Substitutions in an antibody Fv against a YbaB/EbfC family protein

The target is a YbaB/EbfC family DNA-binding protein from Mycobacteriales.

Target sequence: MTEPAHFAGAAVSRSGLISVETTETGLPLSISVDPSELGRDPEQLARDIVRLCRQAANRAKLMRRAALTEVGVGEDIMKRLGLPTADAVALQEAAEEDEIGYDPGSWLRTAYE

Starting Fv, with heavy (HC) and light (LC) chains each numbered sequentially: VH: EVQLVESGGGLIQPGGSLRLSCAASGLNIQIYDMHWVRQAPGKGLEWVSVLQVLGSTYYADSVKGRFTISRNNSKNTLYLQMNSLRAEDTAIYYCARLWGIKVKSWGQGTLVTVSS VL: DIQMTQSPSSVSASVGDRVTITCRASQGIDNRLAWYQQKPGKAPQLLIYAASNLQSGVPPRFSGSGSGTDFTLTITSLQPEDFASYYCQQTYSRTSYTFGGGTKVEIK

Every structure and effect described here is a computed prediction, not a measurement.

Problem: HC L54 rests against target R59 and A90, HC W99 grazes S19, and HC G100 grazes V12 and G16. Does HC L54F/W99Y/G100P send predicted binding up, down, or leave it flat?

Solution: Down, sharply. The variant has no reliable placement on the target, so contacts cannot tell us which substitution is responsible. The starting design remains the running best.

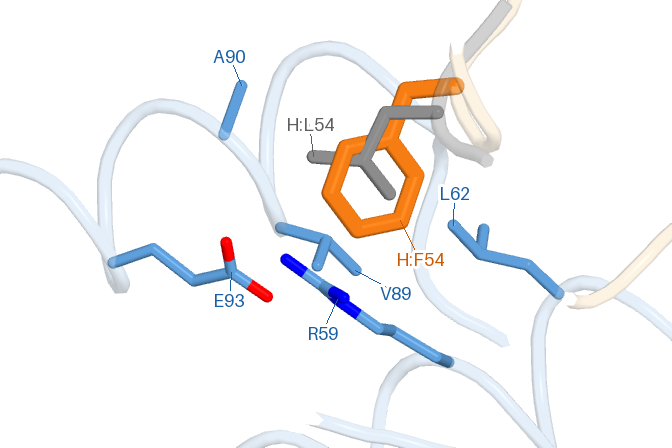
HC L54F, laid onto the earlier pose near target R59 and A90, with the old side chain gray, the new one orange and target residues blue. In every panel, a dashed line is a polar contact in that particular model; the text follows the consensus of the predictions, so the two can differ.

Problem: If we make HC W99K alone, replacing the ring that skims target S19, do we lose affinity?

Solution: No, predicted affinity is kept. The lysine lies against S19 and the binder shifts, giving HC K102 a salt bridge to target D34 and LC N53 a hydrogen bond to S36. These bring no net gain, and W99 stays.

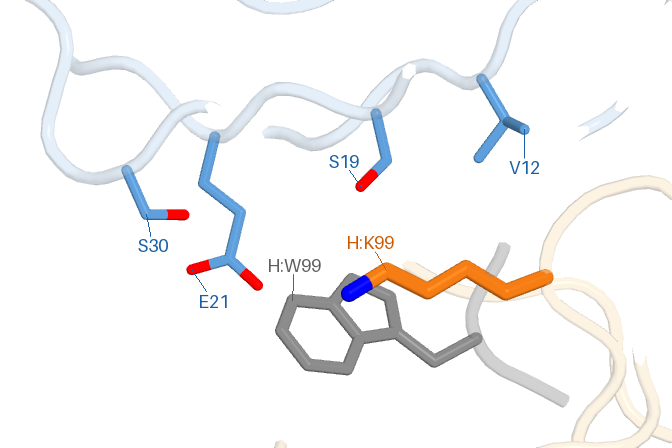
HC W99K near target V12, S19 and E21.

Problem: HC I31 touches target M63, HC Y32 hydrogen-bonds to E21, and LC Y92 has no lasting contact. Does HC I31F/Y32N with LC Y92Q outperform the running best?

Solution: No, it is predicted to underperform and is dropped. Its position on the target is uncertain. The shorter asparagine may fail to reach E21, but this round cannot isolate that.

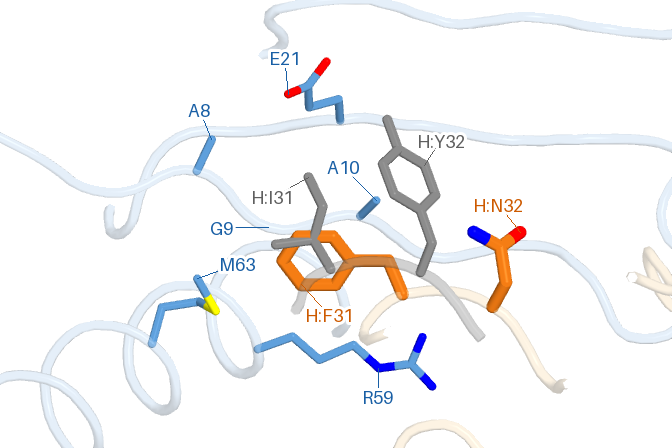
HC I31F/Y32N near target A10, E21 and M63.

Problem: Neither LC Y92 nor LC S93 consistently touches the target. In which direction does LC Y92W/S93Y move binding?

Solution: Neither way, by prediction. LC W92 still finds no partner, while LC Y93 meets target G105 and HC I31 meets G9. The extra aromatic surface apparently adds little and is not kept.

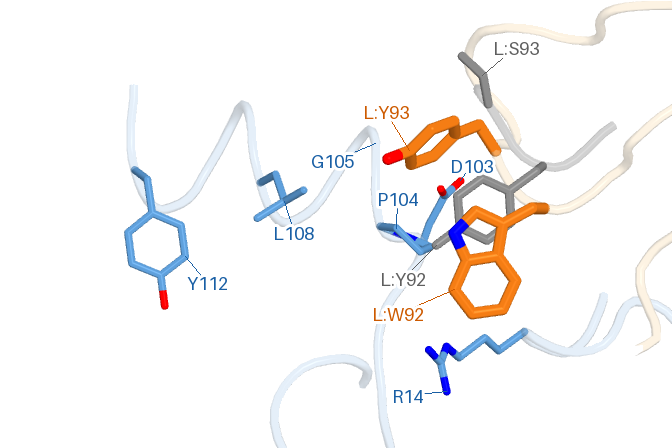
LC Y92W/S93Y near target R14 and G105.

Problem: LC R32, in CDR-L1, brushes target R14 and S15. With LC R32F, would the binder hold on more firmly?

Solution: Yes, more firmly in the prediction, and this becomes the running best. The ring settles against R14 and S15. The LC Y92 backbone now hydrogen-bonds to R14, LC N53 bonds to S36, and HC V53 meets R59. The likely benefit is that a positive charge beside the target's arginine gives way to a flat face it can lie against.

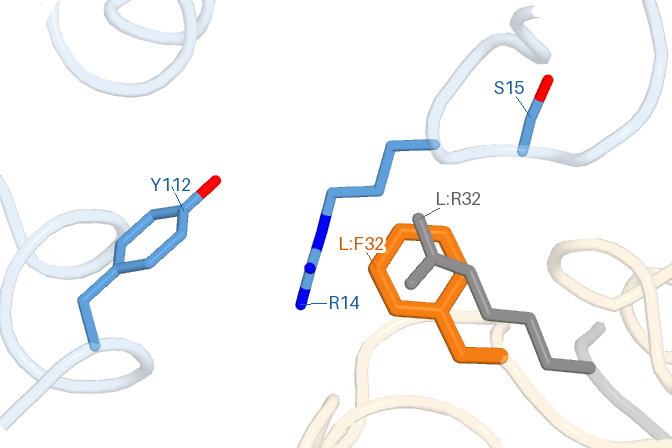
LC R32F beside target R14 and S15.

Problem: HC Y32 now touches target A10, and the LC Y92 backbone bonds to R14. LC R94 forms a salt bridge with E97 but sits near the like-charged R14. Does HC Y32F with LC Y92D/R94L gain or lose affinity?

Solution: It loses predicted affinity and is set aside. LC D92 keeps the backbone bond and adds a salt bridge to R14, but LC L94 gives up E97 and HC F32 loses steady contact. Those losses may outweigh the new charge pair.

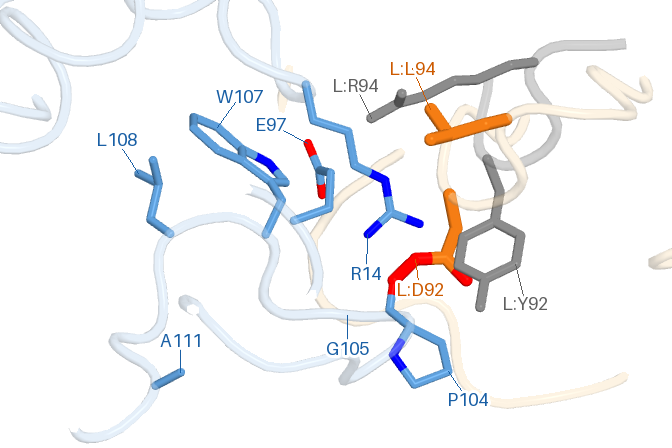
LC Y92D/R94L near target R14 and E97.

Problem: HC I31 lies against target A10 and M63, while HC V103 has no stable contact. Up, down, or flat for HC I31H/V103S?

Solution: Up, in the model, and both substitutions carry forward. HC H31 keeps those neighbors, reaches A8 and hydrogen-bonds to its backbone, something isoleucine's side chain cannot do. HC S103 stays off the target, so histidine is the likelier contributor, though this round does not separate them.

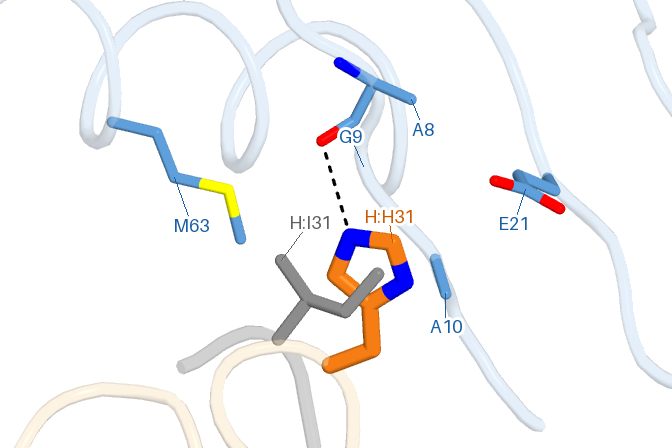
HC I31H near target A8, A10 and M63.

Problem: HC L54 sits against target V89 and A90. The framework residue LC Y49 touches L17 and hydrogen-bonds to D34. If we make HC L54I with LC Y49M, do we lose affinity?

Solution: Yes, predicted affinity falls, and neither is kept. HC I54 retains only A90. LC M49 touches G16 and L17 but has no hydroxyl for D34. LC N53 picks up L17, while HC W99 loses V12. Either substitution could account for the decline.

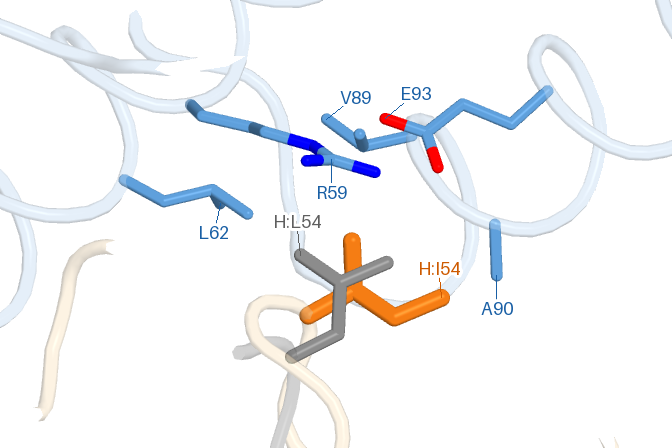
HC L54I near target V89 and A90.

Problem: HC W99, in CDR-H3, now lies along target V12, S13 and R14. Does HC W99K outperform the running best in this setting?

Solution: No, predicted performance is on par, so W99 stays. The lysine trades the ring's packing for a hydrogen bond to the R14 backbone, and HC H31 loses its packing against A8. The exchange seems roughly even.

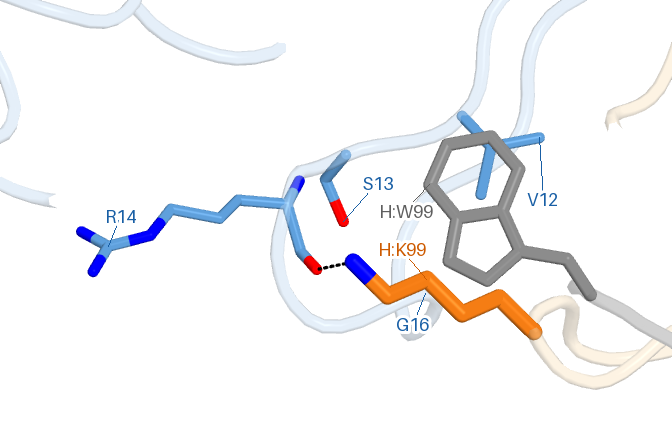
HC W99K beside target V12, S13 and R14.

Problem: LC F32 contacts target R14, S15 and Y102, and LC T91 grazes R14. Which way does LC F32D/T91Y move binding?

Solution: Downward: predicted binding deteriorates, and the pair is dropped. LC D32 forms a salt bridge with R14, and the LC Y91 backbone bonds to it too. An exposed charge pair competes with water and may be a poor replacement for the ring's packing.

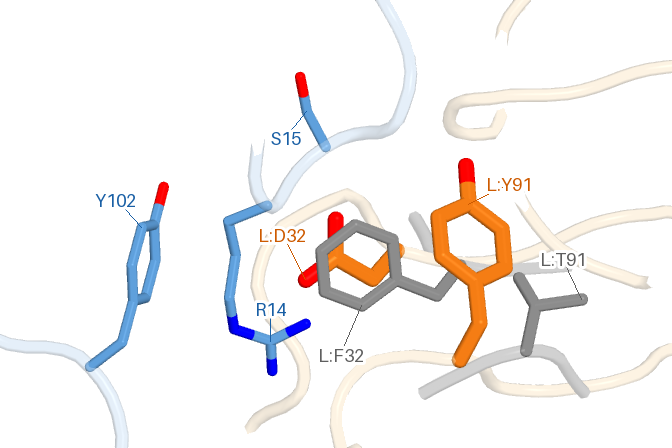
LC F32D/T91Y near target R14, S15 and Y102.

Problem: LC D30 lightly touches target Y102 and P104, close to where LC F32 meets R14, S15 and Y102. Would LC D30L/F32I grip more firmly?

Solution: No, less firmly by prediction, so the running best stands. LC L30 finds no steady partner, and LC I32 keeps R14 and S15 but loses Y102. Hydrophobicity alone may not replace a ring, although D30L could share the blame.

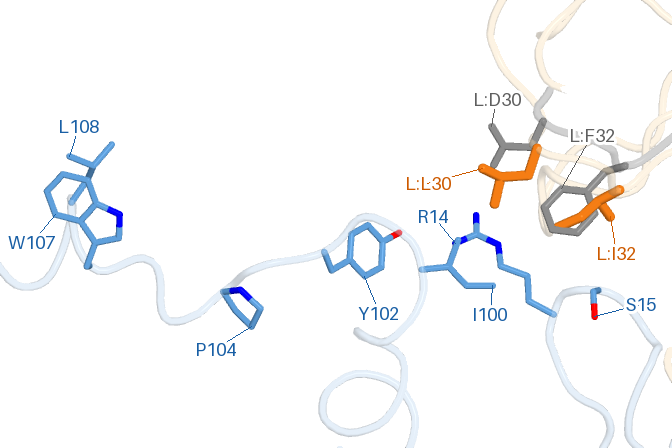
LC D30L/F32I near target R14, S15 and Y102.

Problem: HC W99 covers target V12, S13 and R14. HC K102 skims V33, D34 and P35, and LC T91 skims R14. Does HC W99K/K102P with LC T91D gain or lose affinity?

Solution: It gains predicted affinity and becomes the running best. The binder shifts, and HC K99 runs along R14, S15 and G16, hydrogen-bonding to the R14 backbone. Neither HC P102 nor LC D91 holds a target contact. Since W99K alone was neutral, they may help indirectly, perhaps by shaping CDR-H3, but the credit belongs to the combination.

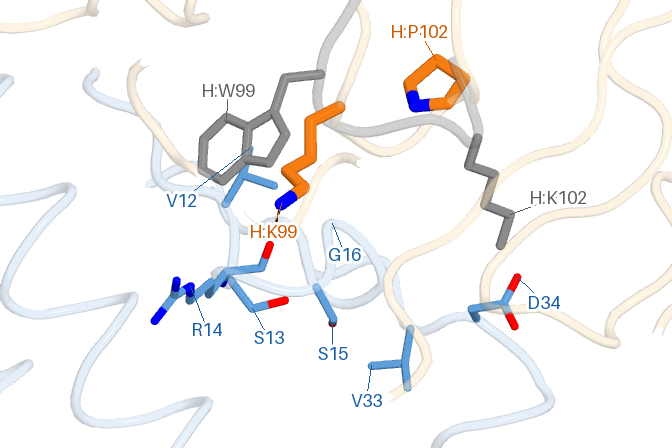
HC W99K/K102P near target R14, S15, G16 and D34.

Problem: HC H31 bonds to the target A8 backbone and touches G9, A10 and M63. Up, down, or flat for the reversion HC H31I?

Solution: Down, as modelled, so histidine stays. Isoleucine keeps G9 and A10 but loses A8 and M63, and HC Y32's renewed contacts with A10 and E21 do not compensate. This isolates the histidine's value, which probably comes from its reach and hydrogen bond.

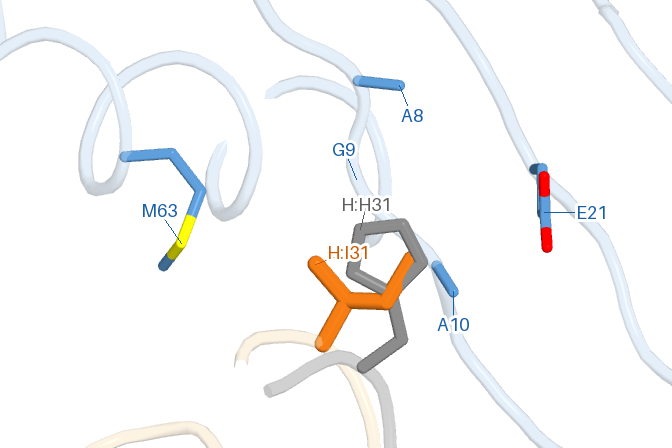
HC H31I near target A8, A10 and M63.

Problem: LC F32 rests against target R14 and S15. If we make LC F32K, do we lose affinity?

Solution: Yes, predicted affinity falls steeply, and F32 stays. Lysine touches the same residues, so contacts alone do not explain the drop. Plausibly, losing the ring and returning a positive charge beside R14 both hurt.

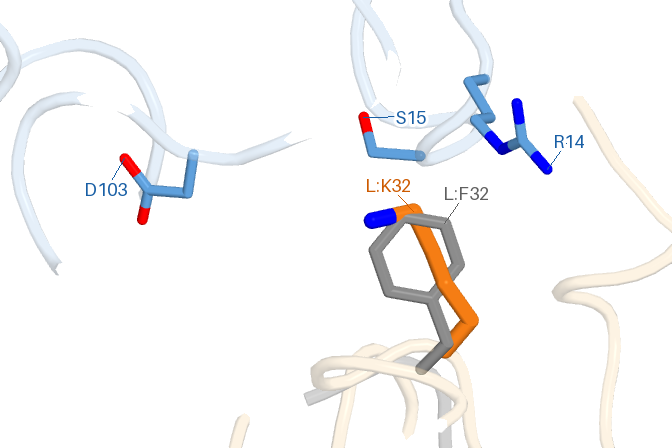
LC F32K beside target R14 and S15.

Problem: HC I101 nestles among target L17, I18, S19, S32, V33 and D34, with a backbone hydrogen bond to S19. LC F32 covers R14 and S15. Does HC I101W with LC F32V outperform the running best?

Solution: No, it is predicted to do far worse and is discarded. HC W101 loses I18 and S19, including the bond, and LC V32 loses R14. HC K99 slips off S15 and G16, while LC R94 nears the like-charged R59. Tryptophan may be too bulky and valine too small, but their effects are not separated.

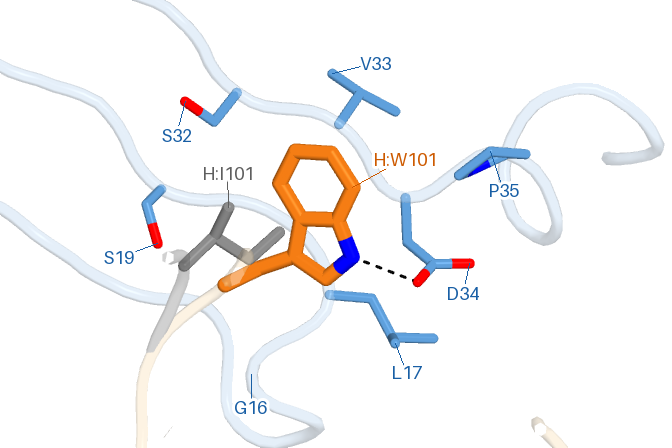
HC I101W near target L17, S19, V33 and D34.

Problem: LC N31 has no steady contact, LC F32 meets target R14 and S15, and LC N53 hydrogen-bonds to S36. In which direction does LC N31R/F32K/N53S move binding?

Solution: Far downward in the prediction, leaving the running best unchanged. LC R31 finds no partner, LC K32 remains against R14 and S15, and the shorter LC S53 only brushes S36. F32K alone caused a large drop, so the other substitutions cannot be judged.

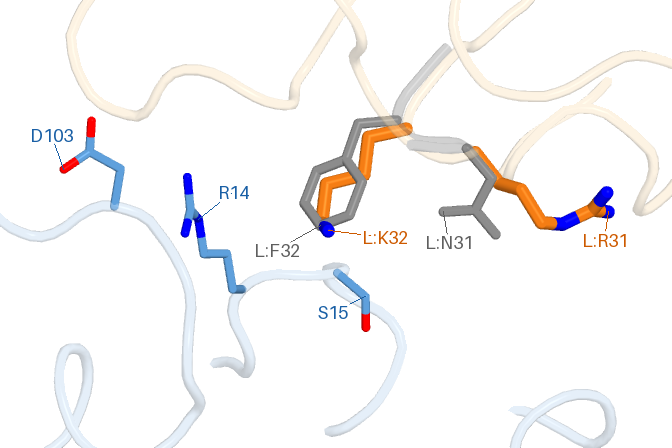
LC N31R/F32K near target R14 and S15.

Problem: LC Y92, in CDR-L3, bonds to target R14 through its backbone. Would LC Y92Q hold on more firmly?

Solution: No, the predicted hold is weaker, and Y92 stays. The bond disappears, glutamine only grazes R14, and LC R94 approaches target R59. Tyrosine may help position the loop, though aspartate kept this bond earlier, so a ring is not required for it.

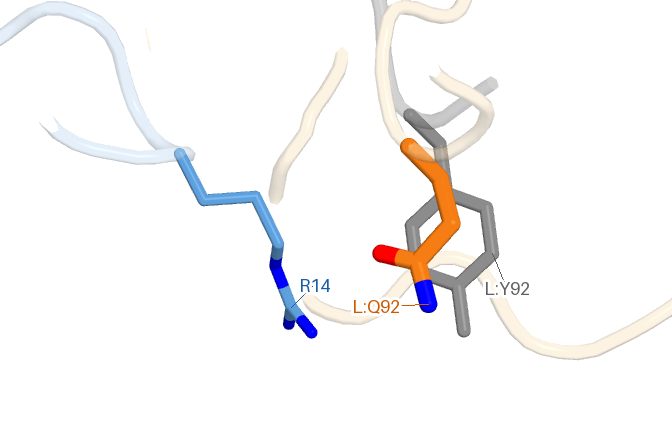
LC Y92Q beside target R14.

Problem: LC F32 lies against target R14 and S15. Does LC F32Y gain or lose affinity?

Solution: Neither; predicted affinity is conserved, and F32 is retained. Tyrosine keeps both contacts, although HC H31 loses M63. The ring appears to be what matters, with the hydroxyl merely tolerated.

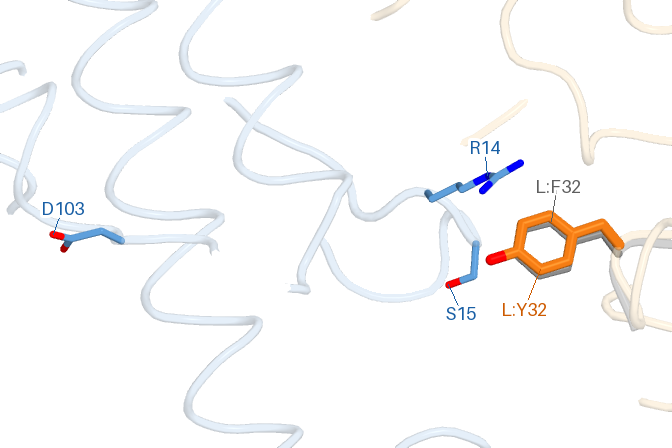
LC F32Y beside target R14 and S15.

The best design overall comes from round 12 and carries HC I31H/W99K/K102P/V103S and LC R32F/T91D. Its modelled interface is confident, and it is predicted to bind far better than the start.

Final sequence: VH: EVQLVESGGGLIQPGGSLRLSCAASGLNIQHYDMHWVRQAPGKGLEWVSVLQVLGSTYYADSVKGRFTISRNNSKNTLYLQMNSLRAEDTAIYYCARLKGIPSKSWGQGTLVTVSS VL: DIQMTQSPSSVSASVGDRVTITCRASQGIDNFLAWYQQKPGKAPQLLIYAASNLQSGVPPRFSGSGSGTDFTLTITSLQPEDFASYYCQQDYSRTSYTFGGGTKVEIK

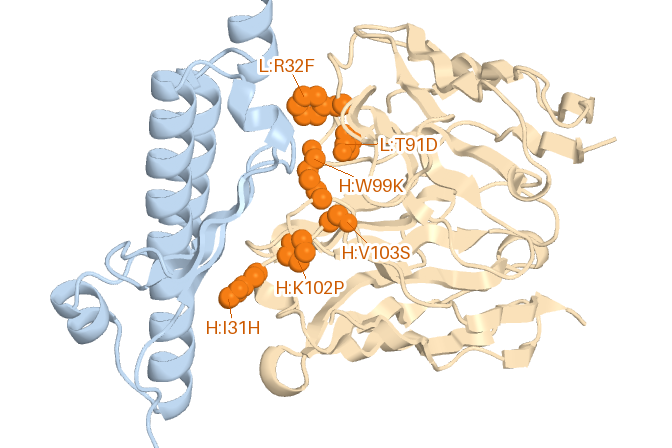
The final complex, with the target pale blue, the binder pale orange and side chains that differ from the start as orange spheres.

The predictions favor a binder that wraps the target's R14 to G16 loop, with phenylalanine or tyrosine at LC 32 and LC Y92 making a backbone bond to R14. Lysine at HC 99 joins them, but the gain appears only when it comes with HC P102 and LC D91. Histidine is preferred to isoleucine at HC 31, where it bridges the A8 backbone and M63.

The modelled interface also rests on aliphatic HC I101 between target S19 and V33, and HC L54 against V89 and A90. Polar partners complete it: LC Y49 for D34, LC N53 for S36 and LC R94 for E97. These positions changed only in combinations, so their individual importance is less certain.

Above all, the predictions disfavor a positive charge at LC 32, and every non-aromatic replacement of F32 came in a weaker variant. They also discourage glutamine at LC 92, and neither variant that added a salt bridge to R14 while giving up other contacts came out ahead.